Researcher: The target is a bacterial dinitrogenase iron-molybdenum cofactor biosynthesis domain-containing protein: MKIGLLCDALGYKLMGAENAGHVKIYTIEDGALHEEEVKRIGDTGKLDVLIGKTMSESVVNSVDADIYLLSGADWVIKALEGYVMGTENMKKYRR

The starting antibody Fv, with heavy (HC) and light (LC) chains each numbered sequentially, is: VH: QVQLQESGPGLVAPSQSLSITCTVSGFSLTIYDVNWVRQPPGKGLEWLGMIKLSGSADYNSALKSRLSISKDNSKSQVFLKMNSLHTDDTARYYCARLHEPDEIYWGQGTTVTVSS VL: DIVLTQSPASLSASVGETVTITCRASGNIGDYLAWYQQKQGKSPQLLVYYASSLADGVPSRFSGSGSGTQYSLKINSLQPDDFGSYYCQHLGYPLTFGGGTKLEIK

The predicted pose of the binder on its target:
Amino acid sequence: MKIGLLCDALGYKLMGAENAGHVKIYTIEDGALHEEEVKRIGDTGKLDVLIGKTMSESVVNSVDADIYLLSGADWVIKALEGYVMGTENMKKYRR
Amino acid sequence: QVQLQESGPGLVAPSQSLSITCTVSGFSLTIYDVNWVRQPPGKGLEWLGMIKLSGSADYNSALKSRLSISKDNSKSQVFLKMNSLHTDDTARYYCARLHEPDEIYWGQGTTVTVSS
Amino acid sequence: DIVLTQSPASLSASVGETVTITCRASGNIGDYLAWYQQKQGKSPQLLVYYASSLADGVPSRFSGSGSGTQYSLKINSLQPDDFGSYYCQHLGYPLTFGGGTKLEIK
């Protein structure tokens, strides 16, 4: 399972689609995080989940993933922690 | 509450190996990376390396041949080993979370003196 | 690897003065720069991140500025508690630190 988060160039700041140039990608296997990497939005490959502060139609149409919005978190790591632990209120984006 | 605490040997002889343990609490090593930084007396801060959430490590290229960083997620411990010690390795050694600006935490550090 | 050149290496100033410490990067670091204060015998404390954002609880007399390769930390109306060492840090990998500035009371 691959989780992507819209981010800045270093993968620290959680961003909305209008400002993000990159995606922080985490690989989860058997409930555990295994890999992390930062890629440009167009270079992510297949994602199972995409998280951002906001979305755009072009980003939504470019992925076949479950999409969640999280406007209240400033940092990728806090959004990831909240998703993995089930402790954040995320709104599912409806296509 | 996030805490990191270093535990080391205090005094070590030259040519021996250094081993320091960082015990963390308030966060999971399966999610967060941990960095090692040292500071010689009266001098600046030097990044040594990090252990990533995946269990792989990155090192300061100048020190890589002498360093080993590992962790035990179930014990919430990160380990630093440095071989072939010199007196110039005398420093205060810190473990820290340094990635996300509002999520930066330092341990109090442990002093290691390399001397005969 | 990014090299950070911090200046001055030491600085003497009186309470109430304004001081400026500079940090020059060997390449463009895109505002990925932090400033730390370190008091003797203590671990570093974050003052500024992303070049200009103040960390929680840091007095407004501290300010960070700069872009590209040139960054500064300014301390207005210096207080007794401000004496110590200051370090800049690049937030990208490999992590690197400036050589430090020791701020001493005149």

Modeller: All structures and binding effects here are computed predictions, not measurements.

Researcher: Would LC p.Tyr32Glu disrupt binding to the target?

Modeller: Yes, predicted binding weakens. The CDR-L1 tyrosine hydrogen-bonds to target Asp8 and the Ala9 backbone, and packs against Asp8 and Leu10. Glutamate keeps only Leu10, and its negative charge probably sits badly near Asp8. The starting design remains the running best.

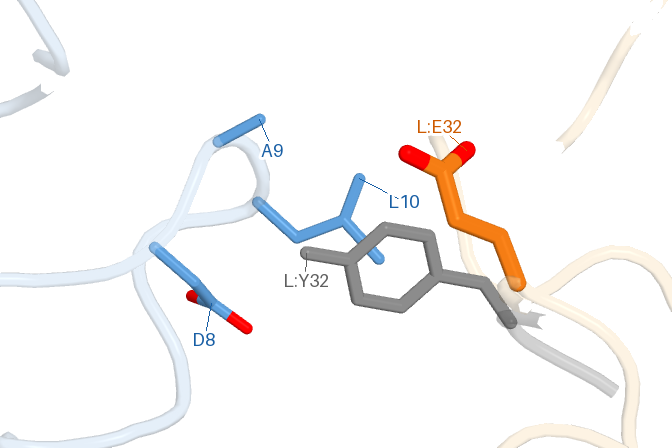
LC p.Tyr32Glu with target Asp8, Ala9 and Leu10, showing the old side chain in gray, the new in orange and the target's residues in blue. Each close-up shows one of several predicted models, with close polar atoms joined by dashes; the text counts only contacts that most of the models share.

Researcher: Is HC p.Glu103Phe worth synthesizing for tighter binding?

Modeller: Probably not; predicted binding is about unchanged. Glutamate in this CDR-H3 position rests against target Lys78. Phenylalanine keeps that contact and adds target Trp75, but the extra packing brings no evident gain, so the change is dropped.

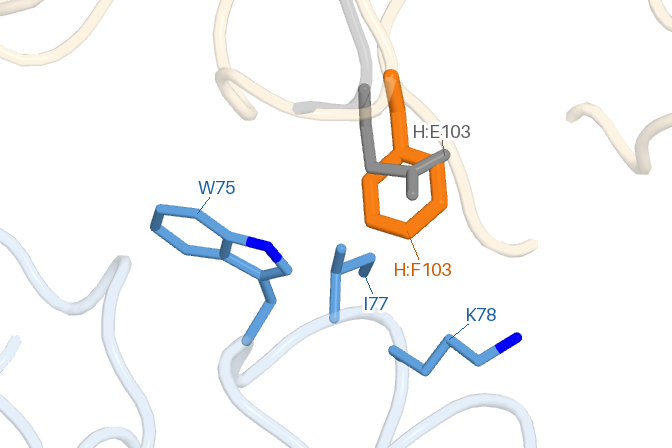
HC p.Glu103Phe with target Trp75, Ile77 and Lys78.

Researcher: Should HC p.Ile104Ala bind worse than the running best?

Modeller: No, it is predicted to bind better, and becomes the running best. Neither side chain touches the target steadily, so the effect is presumably indirect. The smaller residue may let CDR-H3 resettle: HC Glu100 trades packing on target Ile77 for a salt bridge with Lys78, while HC His99 picks up Ile77.

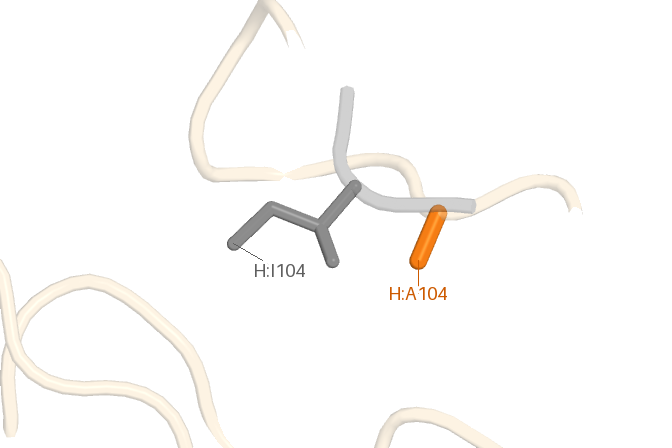
HC p.Ile104Ala, with no target residue near enough to draw.

Researcher: Does LC p.Tyr93Phe retain, exceed or fall short of the running best's binding?

Modeller: It retains it in the prediction. The CDR-L3 tyrosine only grazes target Tyr12, and phenylalanine makes no lasting contact. The hydroxyl seems to matter little, and the running best stands.

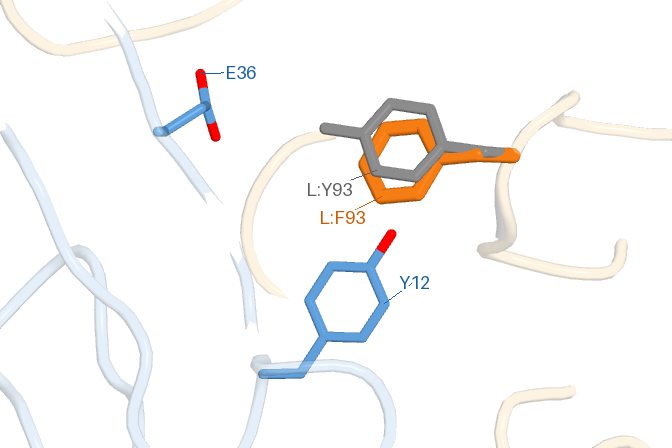
LC p.Tyr93Phe with target Tyr12 and Glu36.

Researcher: Is the HC p.Tyr32Leu candidate a weaker or stronger partner?

Modeller: Weaker, the model suggests. This CDR-H1 tyrosine lies against Ile77 and Glu81 on a target helix and hydrogen-bonds to Glu81. Leucine, shorter and without a hydroxyl, just brushes target Leu33 and Ile77. Neighbouring HC Ile31 also loses target Glu81 and Met85, so the ring may steady the whole patch. Tyrosine stays.

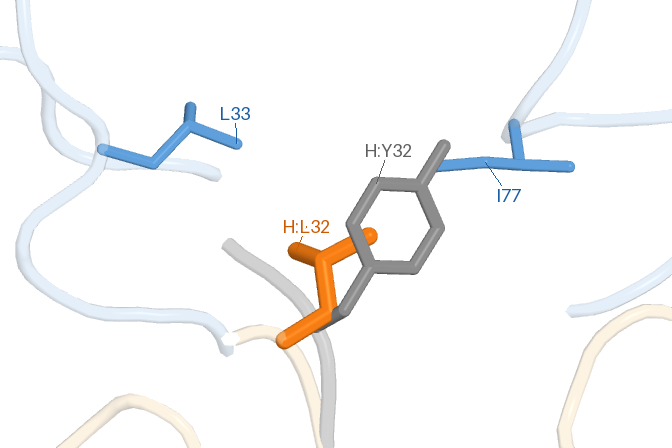
HC p.Tyr32Leu with target Leu33 and Ile77, the old binder overlaid on the new pose.

Researcher: Would HC p.Ile31Val disrupt binding?

Modeller: Yes, predicted binding falls sharply. In CDR-H1, isoleucine covers a largely hydrophobic patch formed by target Ile77, Glu81, Val84 and Met85. Valine, one carbon smaller, loses all of it and meets target Leu33 instead. It probably lacks the reach, and is not kept.

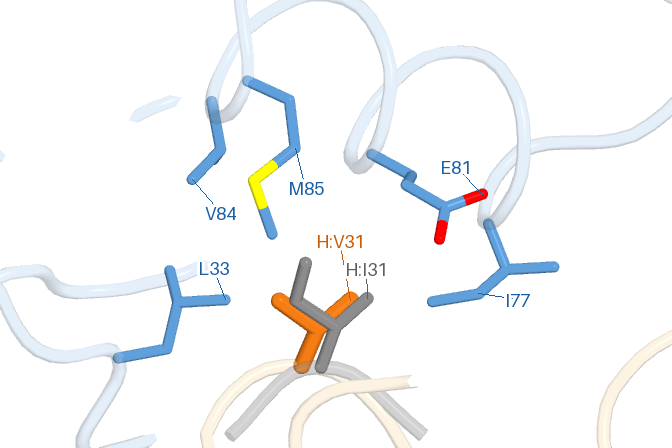
HC p.Ile31Val with target Leu33, Ile77, Glu81, Val84 and Met85.

Researcher: Is HC p.Ile31Leu worth making?

Modeller: No, it is expected to bind worse, though the drop is smaller than with valine. Leucine holds target Glu81, Val84 and Met85 but misses Ile77. It matches isoleucine in size, so branching seems to count as well as reach. Isoleucine stays.

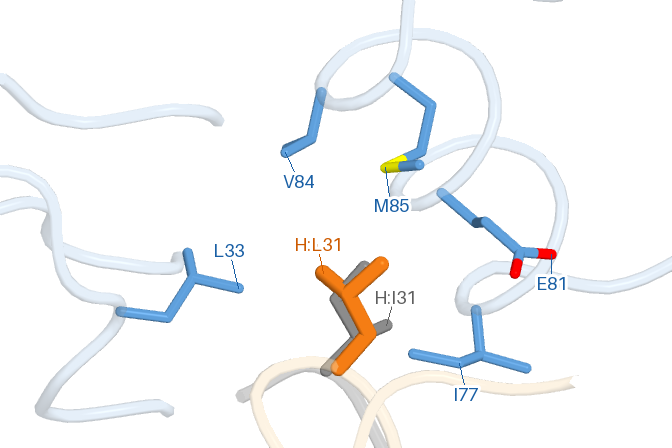
HC p.Ile31Leu with target Leu33, Ile77, Glu81, Val84 and Met85.

Researcher: Should HC p.His99Asn bind worse than the running best?

Modeller: No, predicted binding improves, making this the new running best. Both residues pack against target Ile77 from CDR-H3, so the gain may come from the loop fitting better around a smaller side chain. HC Glu100 regains Ile77, HC Pro101 meets target Tyr12, and LC Tyr50 hydrogen-bonds to target Asp8, although HC Glu103 loses a salt bridge to target Lys78.

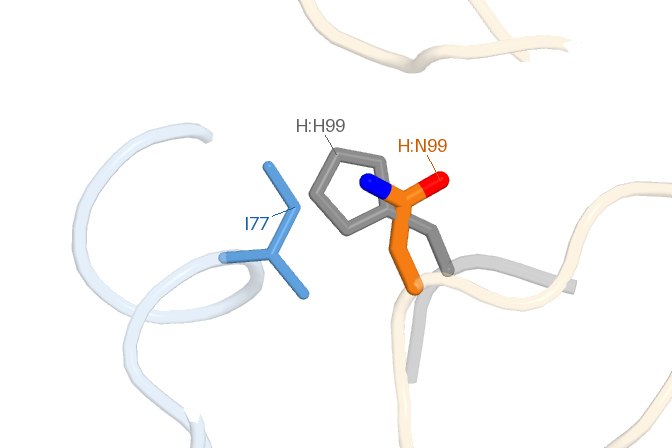
HC p.His99Asn with target Ile77.

Researcher: How does HC p.Leu53Trp together with HC p.Arg97Asp compare with the running best?

Modeller: It falls far short in the prediction and is discarded. Leu53 in CDR-H2 sits on target strand residues Tyr26 and Leu33. Tryptophan leaves Tyr26 and spreads from Leu33 to Glu36, hydrogen-bonding to the latter. In CDR-H3, aspartate removes Arg97's like-charge approach to target Lys78 but makes no steady contact. HC Asn99 loses target Ile77, and HC Glu100 its salt bridge. Either change could be responsible.

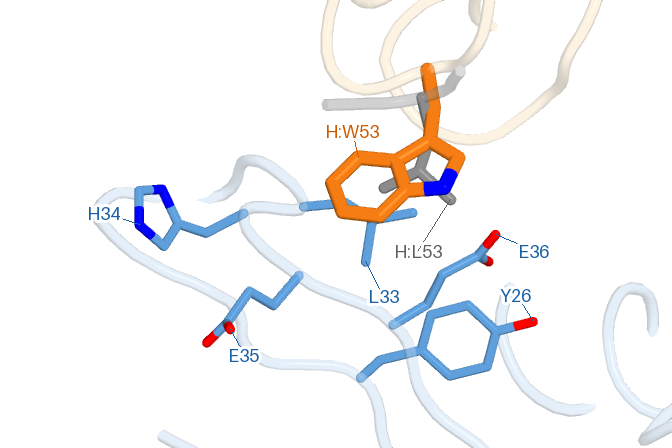
HC p.Leu53Trp with target Tyr26, Leu33, His34, Glu35 and Glu36.

Researcher: Does HC p.Tyr32Ile with HC p.Ser54Asp make a weaker or stronger partner?

Modeller: Much weaker by prediction, so neither is kept. Tyr32 holds target Ile77 and Glu81, and Ser54 in CDR-H2 touches target His34, but the new candidate has no reliable placement from which to read contacts. Losing the tyrosine may hurt as before, and aspartate may repel the acidic target strand; the effects cannot be separated.

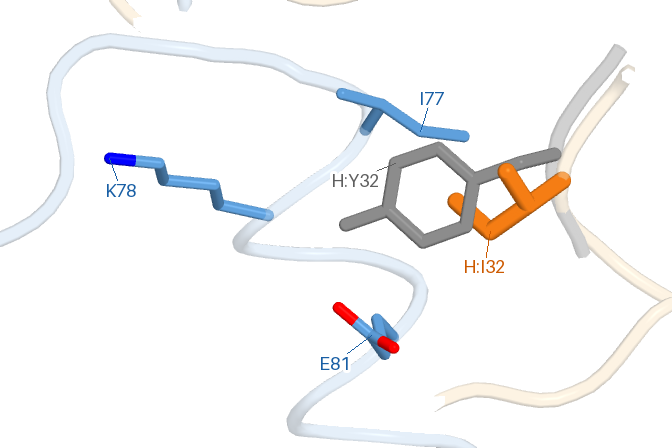
HC p.Tyr32Ile with target Ile77, Lys78 and Glu81.

Researcher: Would HC p.Leu98Gly disrupt binding?

Modeller: Yes, modelled binding is worse, and leucine stays. It scarcely reaches target Tyr12 and glycine makes no steady contact, so the contacts explain little. Glycine may leave CDR-H3 too flexible.

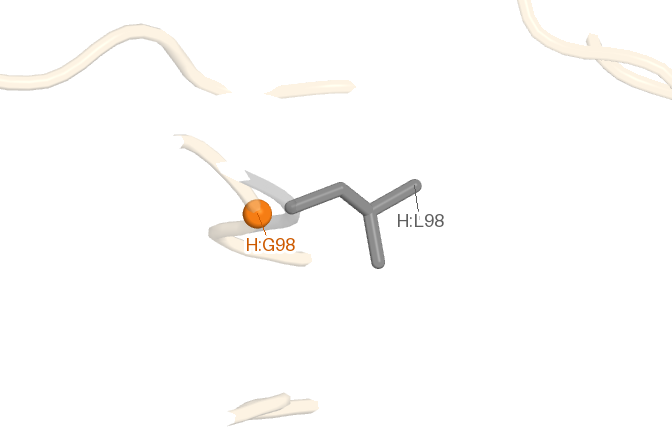
HC p.Leu98Gly, with no target residue near enough to draw.

Researcher: Is HC p.Lys52Arg combined with HC p.Leu53Val worth synthesizing?

Modeller: No, it is predicted to bind far worse, leaving the running best in place. Arginine, like lysine, only skims target Glu36. Valine keeps target Leu33 but loses Tyr26, and LC Tyr50 loses its hydrogen bond to target Asp8. Both replacements for Leu53 give up Tyr26, which is suggestive, but neither comes alone.

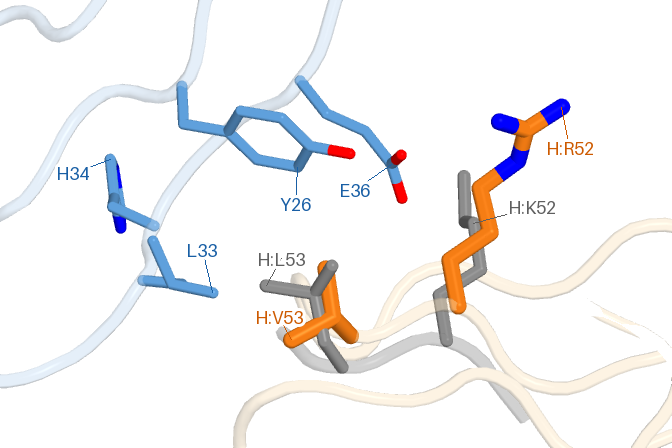
HC p.Leu53Val and HC p.Lys52Arg with target Tyr26, Leu33, His34 and Glu36.

Researcher: Should HC p.Glu103Lys with LC p.Tyr32Asn bind worse than the running best?

Modeller: No, the prediction is better, and both are carried forward. HC position 103 has no steady contact before or after. LC Asn32 keeps only target Leu10, giving up Asp8, Ala9 and Tyr12, and HC Glu100 loses its salt bridge. The gains appear in CDR-H2: HC Lys52 forms a salt bridge with target Glu35, and HC Ser54 a backbone hydrogen bond to it. Neither change can take sole credit. Still, asparagine keeps the same lone contact that glutamate did, hinting that charge is glutamate's problem.

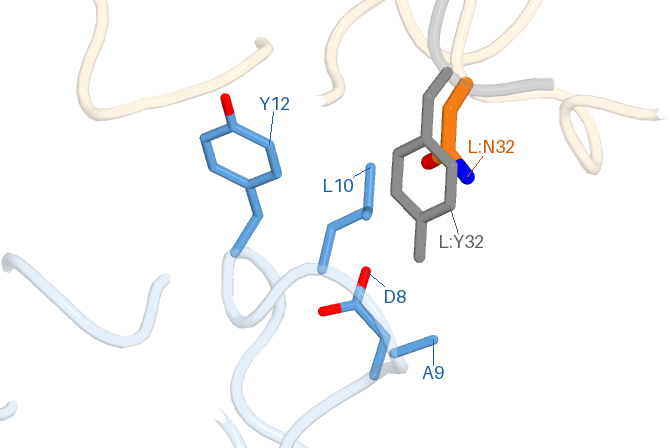
LC p.Tyr32Asn with target Asp8, Ala9, Leu10 and Tyr12.

Researcher: Does HC p.Asn99His retain, exceed or fall short of that binding?

Modeller: It is computed to fall short, so asparagine stays. The restored histidine still touches target Ile77, but HC Lys52 and Ser54 lose the salt bridge and backbone bond to target Glu35. Again the larger ring seems to affect how the rest of the binder sits.

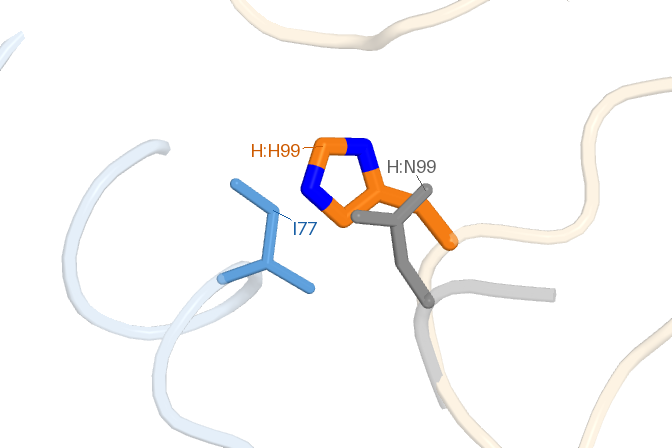
HC p.Asn99His with target Ile77.

Researcher: Is HC p.Asn99Asp a weaker or stronger partner?

Modeller: Apparently neither, going by the prediction, and the running best stands. Aspartate resembles asparagine in shape and likewise meets target Ile77, which HC Ile31 gains and HC Glu100 loses. Size seems to matter more than charge here.

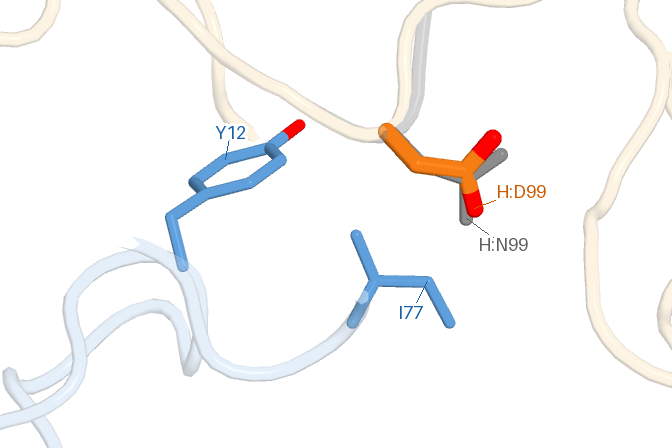
HC p.Asn99Asp with target Tyr12 and Ile77.

Researcher: Would HC p.Ser54Arg disrupt binding?

Modeller: Yes, predicted binding weakens, and serine stays. Serine packs against target His34 and hydrogen-bonds to Glu35. Arginine keeps only His34, HC Lys52 loses its salt bridge, and HC Asp33 ends up near the like-charged Glu35. Despite arginine's complementary charge, its bulk probably prevents a close approach.

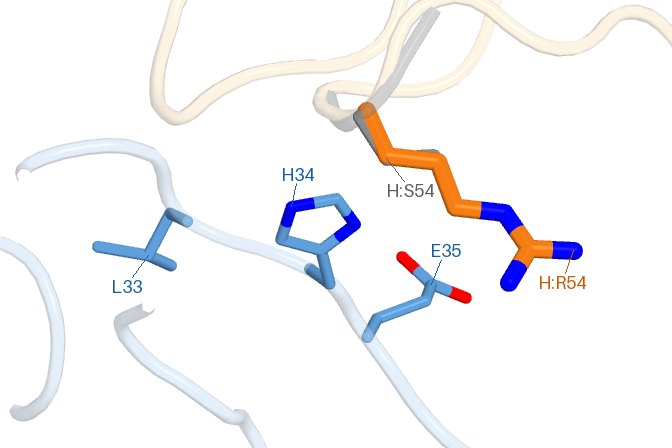
HC p.Ser54Arg with target Leu33, His34 and Glu35.

Researcher: Which design is best overall?

Modeller: The one carrying HC p.His99Asn, p.Glu103Lys and p.Ile104Ala with LC p.Tyr32Asn. It has a confidently modelled interface and is predicted to bind far better than the start: VH: QVQLQESGPGLVAPSQSLSITCTVSGFSLTIYDVNWVRQPPGKGLEWLGMIKLSGSADYNSALKSRLSISKDNSKSQVFLKMNSLHTDDTARYYCARLNEPDKAYWGQGTTVTVSS VL: DIVLTQSPASLSASVGETVTITCRASGNIGDNLAWYQQKQGKSPQLLVYYASSLADGVPSRFSGSGSGTQYSLKINSLQPDDFGSYYCQHLGYPLTFGGGTKLEIK

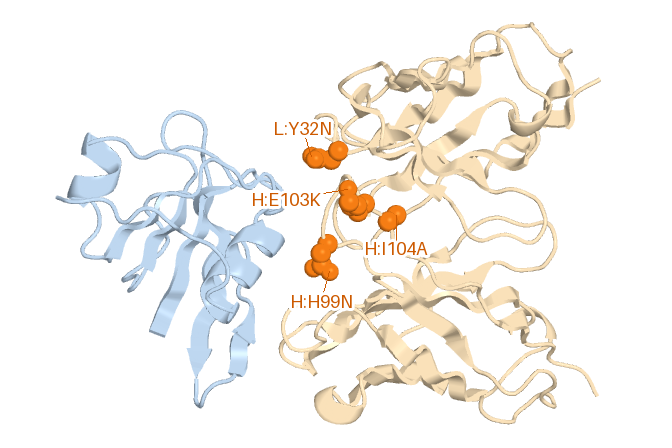
The final complex, with the target pale blue, the binder pale orange and side chains that differ from the start as orange spheres.

Researcher: What does this target want from a binder?

Modeller: Against the target helix bearing Ile77, Glu81 and Met85, the predictions favor isoleucine at HC 31, a hydrogen-bonding tyrosine at HC 32, and compact asparagine or aspartate at HC 99. Along the target strands, they favor small, polar HC Ser54 and positive HC Lys52 at Glu35, with HC Leu53 on Tyr26 and Leu33, although the evidence for those last two is indirect.

Target Trp75 is surrounded by HC Glu100, Pro101 and Asp102 and LC Tyr49 and Tyr50, while LC Tyr50 bonds to target Asp8 and the LC Leu91 backbone to target Tyr12; none of these positions is varied. Away from direct contact, the predictions favor alanine over isoleucine at HC 104, and they favor HC Lys103 and LC Asn32 as a pair.

They argue against glutamate at LC 32, valine or leucine at HC 31, losing the HC 32 ring, glycine at HC 98, histidine at HC 99 and arginine at HC 54.